Mutating a minibinder against a peptidoglycan binding-like domain-containing protein

The binder covers a surface that combines a hydrophobic patch of leucine, isoleucine and valine with charged helices and exposed backbone along a strand and several loops. The target is a peptidoglycan binding-like domain-containing protein from Actinomycetota, possibly just one domain of it, and the binder has three helices in 64 residues. All complexes here are modeled, and the binding outcomes are predictions drawn from them, not measurements.

Target sequence: MTISLDIASLLKSLSDIELDDLRNKLIYAGYAASEDNAELISLILLFIDDKNLTSITSKESLWLELINHGYKLGDRILNLSDPELRGSDVEELQELLSRLGFYSEPINGVFNTNLVTSVTAFQENRGLSIDGNVGLGTVNEIRMLMRPNLNTSLNEAIKSISPNLSTSVIGYSVCFDIPNEEDYAAQIETYEITKKVCLENNIIASFASEIGKDTKEENIIKYVNKIQPTLFISFKKSEESSLAYFKGSFTESRFGKNLSSKIMDQLQINNLGKAHNLLKNTKSVSLIFFGNFYQNDKVSEILEVVLKNLNESFKN

Starting binder: MTAEEARLLYRAIRRFVRQFLAAGGDARQREDVRQQLYQTAERLRGHPLYRAAVLRMIDFHFDR

Folding the sequences together gives this model.
């Protein structure tokens, strides 16, 4: 990236008040700030690069862009004007209307006539005043319709926002259904081992226990289908160890079968197809491990094998 | 991961955080997001500038 403005020299020329203002504006634009000047320079360069602002030549231009990218949707009325309104609030509006099917042009943060057309179509659809002005009434309607799925894993949300990023970059999410254990210390240790192994394998972990202690399978299934992990894995107590994937009379999980086959030899356990409710009624790839879960070394071994094979399955 | 991939991941994280804060999640949802953001920041450990940006974002928006 080549830019005209010498950020290092600029920072040296600023008063303490100006530096604090710069840091605050950078935070309001959705970035971080730092007391360390090397980090601060890098964060300003990130802002410039991310917003395609390499033509900035002055302190005043930088401040104007920071202000424009500090607006949140709803802070001001957005409408067609000359010069055209620019900013992160316009970008957010374009993103939200695009997701609702009303906007199909580039997300460029410029309030232009194409965006006016999308706004008026949305207003008509919602029974609002069809005036092309995005005030609080229009913003509130958009937000009612576009409530994010706050129970979806971060990885799935990131994939939705940036679908061209590969799963290997974003990471994978796994939801664990770990059975209760009378030995409270062993239970805590098992959860901590699970989190550690997930971190080491670039996996975001979630746990079915987050829905509460009354863990009827129907409620686990509803939770898993809401958060839509890459993999759901349930652990059930059994004297004999085995790994189940979904297989019904006419259909089966191809990915579950392939994944369980790779795990089978490494753990020296049988894999088998089952029509179990947790496998049948979850939308995610799902597995059930039957065995003894509360020998900590065994849990870690199982998790390492499962998660490494999950990662390898997505490399191809 | 490449520097370009790290940049795109950071942009997606920033967009998510903005959307989440606008939606106004409850304390449980905020803590869940906070923990997942820490996990995601560790994916950027080969790209310390982007990792620092995510950690500062967590500190500013979620820890205060």
């Amino acid at each position: 990236m080549t830019i005209s403005l010498d950020i290092a020299s600029l920072l040296k020329s600023l008063s303490d008040i100006e530096l604090d203002d710069l840091r605050n504006k950078l935070i309001y634009a959705g970035y971080a700030a730092s007391e360390d000047n090397a980090e601060l320079i890098s964060l300003i360069l990130l802002f410039i690069d991310d917003k395609n602002l390499t033509s900035i030549t002055s302190k005043e231009s930088l401040w104007l862009e920071l202000i424009n990218h500090g607006y949140k949707l709803g802070d001001r009325i957005l409408n067609l004007s000359d010069p055209e309104l620019r900013g992160s609030d316009v970008e957010e509006l374009q993103e939200l209307l695009s997701r609702l099917g009303f906007y199909s042009e580039p997300i460029n943060g410029v309030f232009n006539t194409n965006l006016v057309t999308s706004v008026t179509a949305f207003q008509e659809n919602r029974g609002l005043s069809i005036d092309g002005n995005v005030g609080l009434g229009t913003v509130n309607e958009i937000r009612m319709l576009m409530r994010p799925n706050l129970n979806t894993s971060l990885n799935e949300a990131i994939k939705s926002i940036s679908p061209n990023l590969s799963t290997s970059v974003i990471g994978y999410s796994v939801c664990f259904d770990i059975p209760n254990e009378e030995d409270y210390a062993a239970q805590i240790e098992t959860y901590e081992i699970t989190k550690k192994v997930c971190l080491e394998n670039n996996i975001i972990a979630s746990f079915a226990s987050e829905i509460g202690k009354d863990t009827k399978e129907e409620n686990i299934i509803k939770y898993v289908n809401k958060i839509q992990p890459t993999l759901f894995i349930s652990f059930k107590k059994s004297e004999e160890s085995s790994l189940a994937y979904f297989k019904g009379s006419f259909t089966e999980s191809r990915f579950g079968k392939n994944l369980s086959s790779k795990i089978m030899d490494q753990l020296q356990i049988n894999n088998l197809g089952k029509a179990h409710n947790l496998l049948k009624n979850t939308k995610s790839v799902s597995l059930i491990f039957f065995g003894n879960f509360y020998q900590n070394d065994k849990v870690s071994e199982i998790l390492e094998v499962v998660l490494k094979n999950l990662n390898e399955s997505f490399k191809n | 991961m490449t520097a370009e991939e790290a940049r795109l991941l950071y942009r997606a994280i920033r967009r998510f955080v903005r959307q989440f804060l606008a939606a106004g999640g409850d304390a449980r949802q905020r803590e869940d997001v906070r923990q997942q953001l820490y996990q995601t920041a560790e994916r950027l450990r080969g790209h310390p500038l982007y990792r620092a940006a995510v950690l500062r974002m967590i500190d500013f928006h979620f820890d205060r």

Each round mutates the running best, initially the starting binder, and is judged against it.

1. E5G, R7A and F16N together are predicted to weaken binding greatly. In the starting binder, Glu5 rests against target Val169, Arg7 forms a salt bridge with target Asp49, and Phe16 lies on target Leu154 and Ala157. The variant cannot be placed reliably, so its contacts are unknown. Polar asparagine probably suits the hydrophobic patch poorly, while alanine removes a charge and glycine tends to destabilize helices.

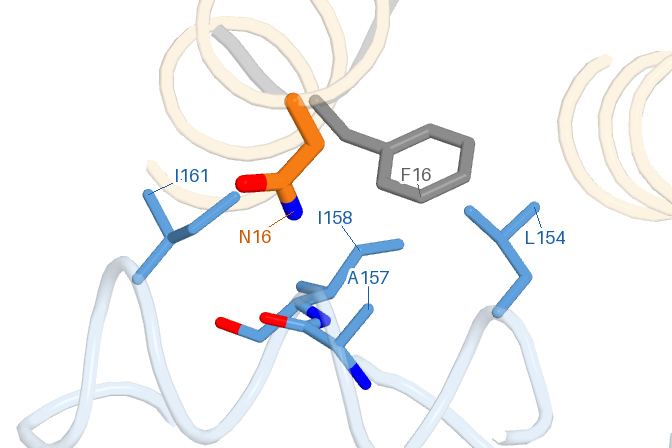
F16N laid onto the earlier pose near target Leu154 and Ala157, with the old side chain gray, the new one orange and target residues blue. Each close-up shows one of several predicted models, with close polar atoms joined by dashes; the text follows the consensus of the predictions, so the two can differ.

2. R14H with F16M is predicted to weaken binding. Binder Arg14 pairs with target Asp50, touches target Tyr31 and hydrogen-bonds to the backbone of target Ala29. No dependable pose emerges, but a shorter, mostly neutral histidine is unlikely to do all this, and methionine lacks the broad ring of binder Phe16.

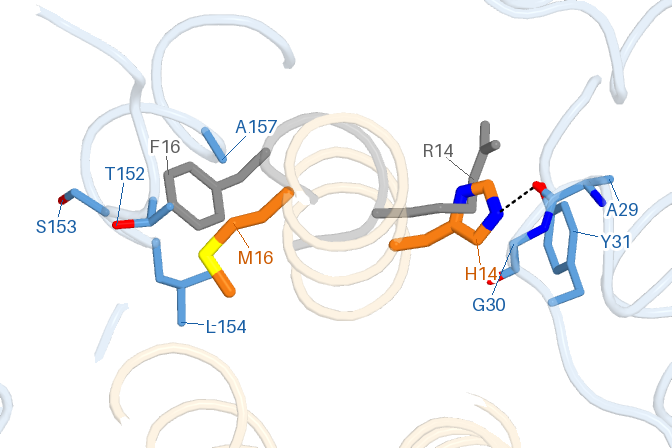
R14H and F16M with target Ala29, Tyr31, Leu154 and Ala157.

3. Much weaker binding is predicted for E5H, E42I and F60L. Binder Glu5, Glu42 and Phe60 contact target Val169, Leu199 and Ile27, respectively. With all three helices altered and the new pose uncertain, the contacts do not single out a cause.

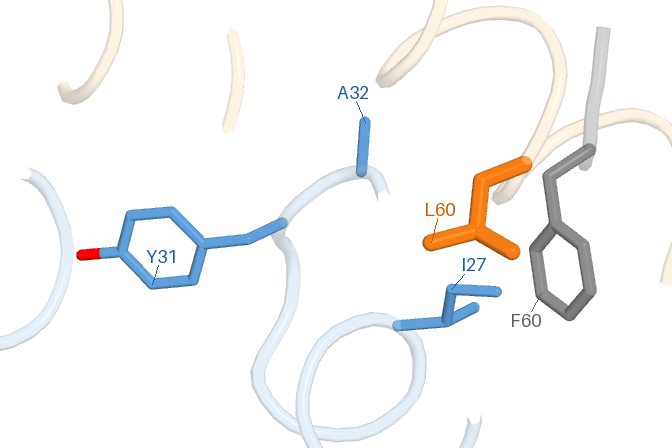
F60L laid onto the earlier pose beside target Ile27, Tyr31 and Ala32.

4. The pair E5A and L9I is predicted to weaken binding. Binder Leu9 nestles among target Ile158, Leu165 and Val169, and binder Glu5 shares Val169. The variant's placement is unresolved. Isoleucine is just as hydrophobic as leucine, so its branching near the backbone, or the shorter side chain at position 5, may be responsible.

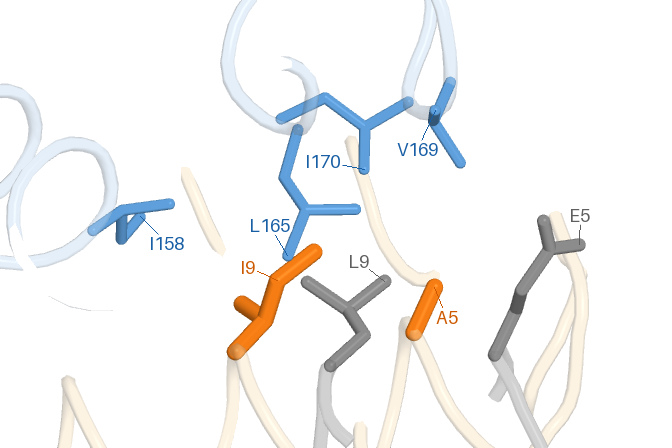
L9I and E5A near target Ile158, Leu165 and Val169.

5. L8E and D59R are predicted to strengthen binding, and both enter the running best. Binder Leu8 touched target Leu165; Glu8 keeps that contact and adds a hydrogen bond to target Ser162. Glutamate plausibly fits this border of the patch, offering a nonpolar stem and a polar tip. Binder position 59 makes no lasting contact before or after, though an indirect contribution remains possible. Elsewhere, binder Ala12 gains contact with target Ile158, while binder Ala23 leaves target Pro148.

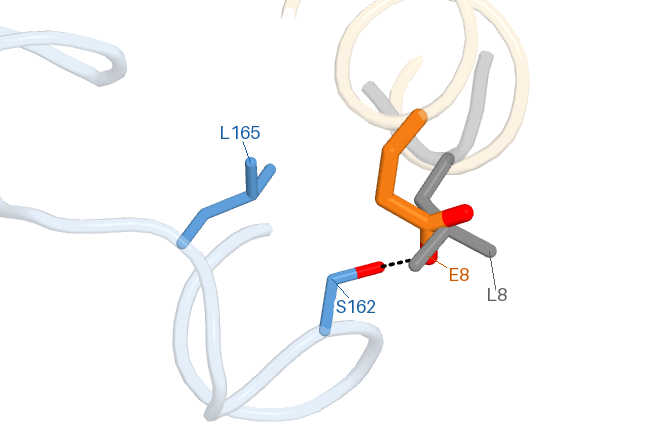
L8E beside target Ser162 and Leu165.

6. Combining E5I with A12F sharply weakens predicted binding. Binder Glu5 meets target Val169, and the small binder Ala12 sits against target Ile158 and Ile161. A phenyl ring may not fit where a methyl group already reaches the target, although there is no trustworthy pose to confirm crowding.

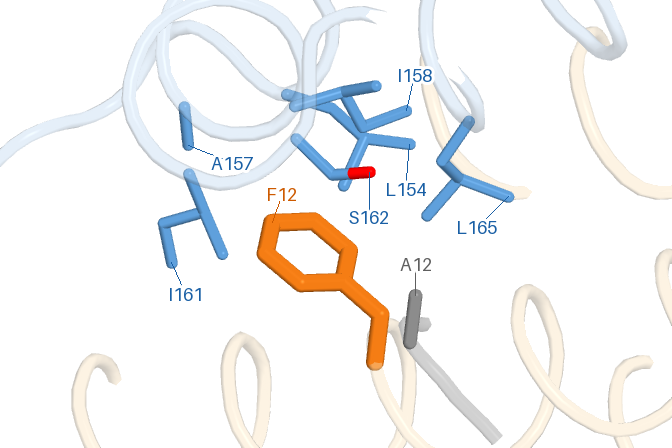
A12F among target Leu154, Ile158, Ile161 and Leu165.

7. E5M, Y10T and M57S are predicted to weaken binding severely. Binder Tyr10 lies against target Tyr31 and Leu46 and hydrogen-bonds to the backbone of target Gly30, a reach threonine probably cannot match. Binder Glu5 adjoins target Val169, whereas binder Met57 only grazes target Gly30 and might matter more to the binder's fold. The new contacts cannot be assigned.

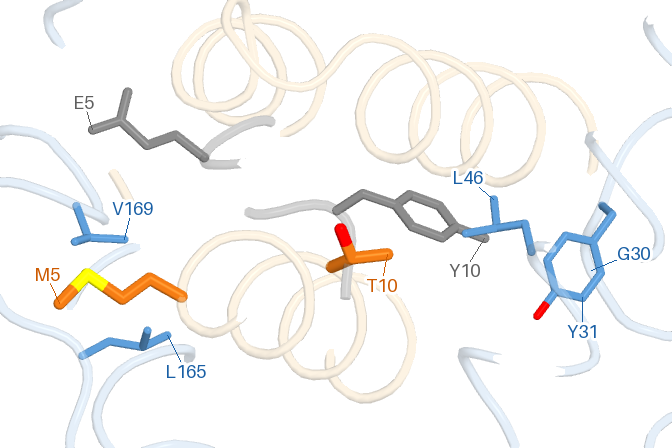
Y10T and E5M with target Gly30, Tyr31, Leu46 and Val169.

8. Stronger binding is predicted for Y10Q, R15E and T40M, which are all carried forward. Binder Thr40 touched only target Leu154; the longer Met40 also reaches Asn155 and Ile204, plausibly filling a largely nonpolar space. Binder Gln10 trades tyrosine's contacts for a hydrogen bond to target Asp50, so a ring is not essential there. Binder Glu15 stays against target Ile161 but loses arginine's salt bridge to target Glu95. No one mutation can claim the gain.

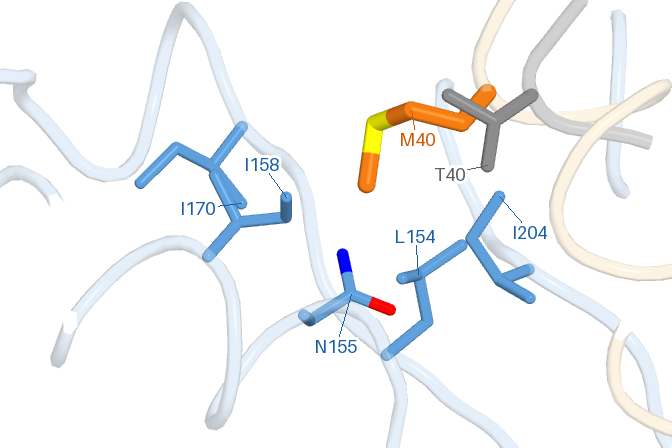
T40M near target Leu154, Asn155 and Ile204.

9. L9R, R43S and R56K bring a large predicted weakening of binding. The complex is uncertain, but L9R would put a charge against nonpolar target Leu165 and Val169. Serine is probably too short for the hydrogen bonds from binder Arg43 to target Asn202 and the backbone of Ser168 and Val169. Lysine keeps the charge that pairs binder Arg56 with target Glu39, but may miss its backbone bond to target Ala33.

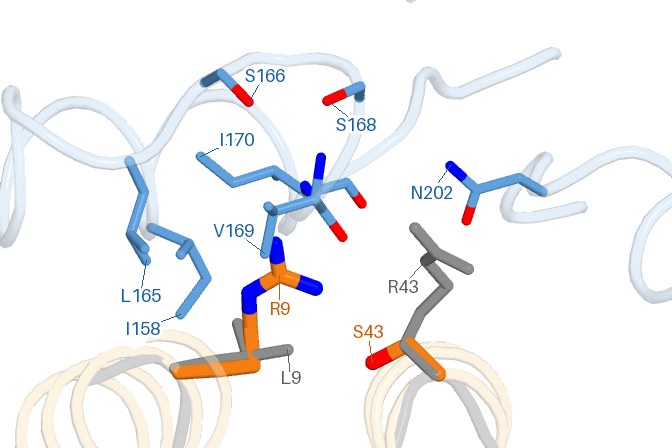
R43S and L9R laid onto the earlier pose near target Leu165, Ser168, Val169 and Asn202.

10. E5N and the reversion E15R are predicted to weaken binding greatly. Binder Asn5 loses glutamate's contact with target Val169 and merely brushes Leu165. Binder Arg15 still touches target Ile161 but does not recover its bridge to Glu95. The pose shifts, and binder Glu8 and Gln10 lose their hydrogen bonds to the target. Restoring a residue need not restore its interactions.

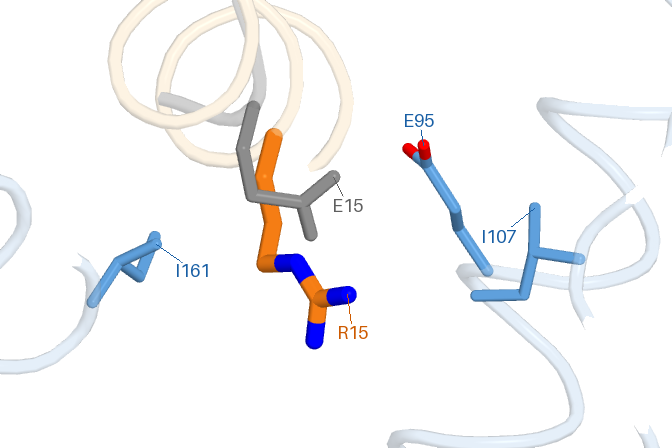
E15R near target Glu95 and Ile161, with the old binder laid onto the new pose.

11. With Q36Y and M40V, predicted binding is far weaker. Binder Gln36 and Met40 both contact target Leu154 and Ile204, and Gln36 also hydrogen-bonds to the Leu154 backbone. Tyrosine may crowd this shared site while valine underfills it, though the variant has no reliable placement.

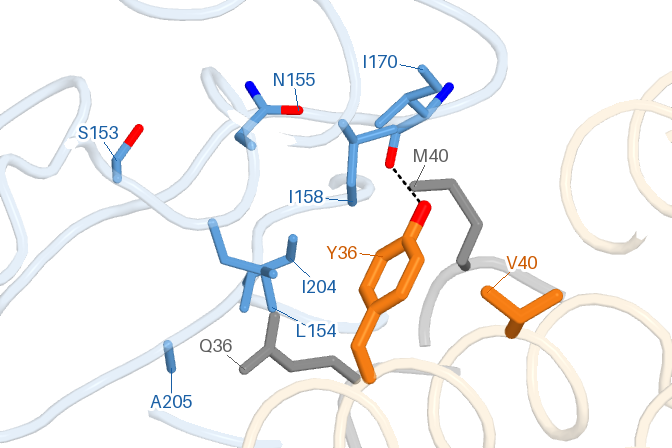
Q36Y and M40V beside target Leu154, Asn155 and Ile204.

12. Q10F, D32E and R56F are predicted to weaken binding. Binder Phe10 meets target Tyr31 instead of bonding to Asp50, and binder Glu32 scarcely touches target Tyr223, aspartate's hydrogen-bond partner. Binder Phe56 rests on target Ile27 and Ala32, giving up the Glu39 salt bridge and the Ala33 backbone bond. The added nonpolar contact apparently does not repay the lost polar interactions.

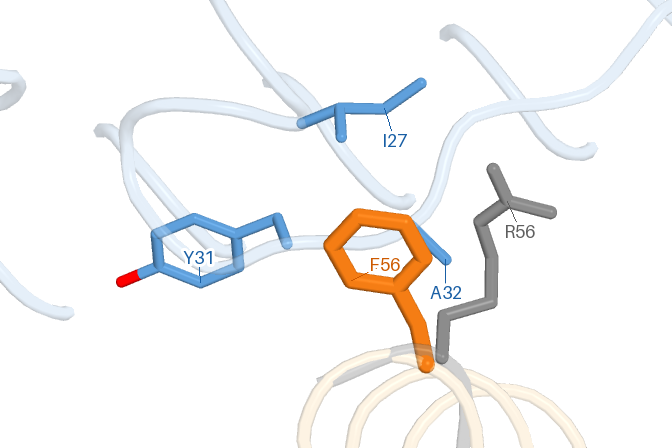
R56F near target Ile27 and Ala32, with the old binder laid onto the new pose.

13. Pairing L9R with R28E is predicted to weaken binding substantially. Binder Arg28 leans on target Tyr223 and hydrogen-bonds to the backbone of target Phe207 and Ala208; glutamate's carboxylate cannot donate such bonds. L9R again threatens the packing on target Leu165 and Val169. The pose is undetermined, and either mutation could account for the loss.

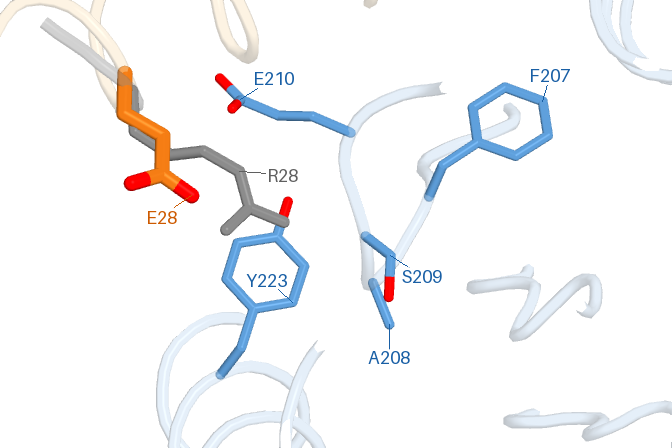
R28E laid onto the earlier pose near target Phe207, Ala208 and Tyr223.

14. R18I and H61Y strengthen predicted binding and join the running best. Binder Arg18 had no persistent partner, whereas Ile18 lies against target Glu92 and Leu96. Binder position 61 exchanges glancing contacts with target Gly30 and Tyr31 for equally faint ones with Lys72 and Glu92. The pose shifts: binder Arg14 gains salt bridges to target Glu91 and Glu95, binder Glu15 pairs with target Arg99, and binder Arg7 leaves target Asp49. The benefit may come from this rearrangement as much as from isoleucine's packing.

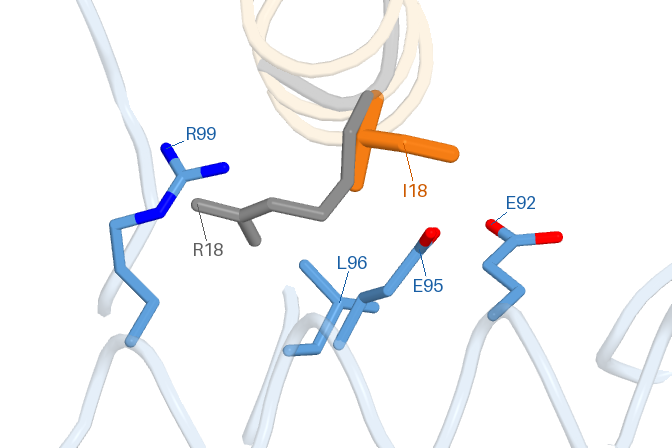
R18I near target Glu92, Glu95, Leu96 and Arg99, with the old binder laid onto the new pose.

The best design overall carries L8E, Y10Q, R15E, R18I, T40M, D59R and H61Y. Its interface is confidently modeled, and it is predicted to bind far more strongly than the starting binder.

Final binder: MTAEEARELQRAIREFVIQFLAAGGDARQREDVRQQLYQMAERLRGHPLYRAAVLRMIRFYFDR

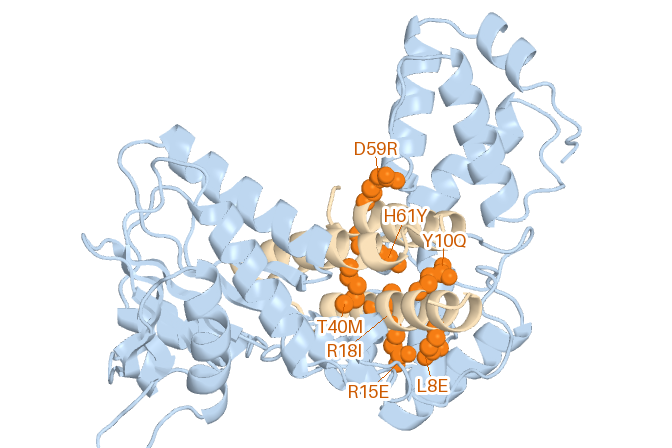
The whole final complex, with the target pale blue, the binder pale orange and side chains that differ from the start as orange spheres.

For this target, the predictions favor covering the hydrophobic patch from Leu154 to Val169, together with Ile204, with nonpolar binder side chains of suitable size: Leu9, a small Ala12, Phe16 and a long Met40. At the border, binder Glu8 bonds to target Ser162. Binder Glu5 also seems worth keeping, since every variant replacing it fares worse, although it is never changed alone. Along the target's Glu91 to Arg99 stretch, the favored binder presents a positive Arg14, a negative Glu15 and a nonpolar Ile18. Elsewhere it retains polar Arg28, Asp32, Arg43 and Arg56 for hydrogen bonds or salt bridges. Because the mutations come in groups, the cautions are inferences: avoid charge at binder position 9, bulk at 12, small or polar residues at 16, short ones at 40, and the loss of arginines that reach the target's backbone.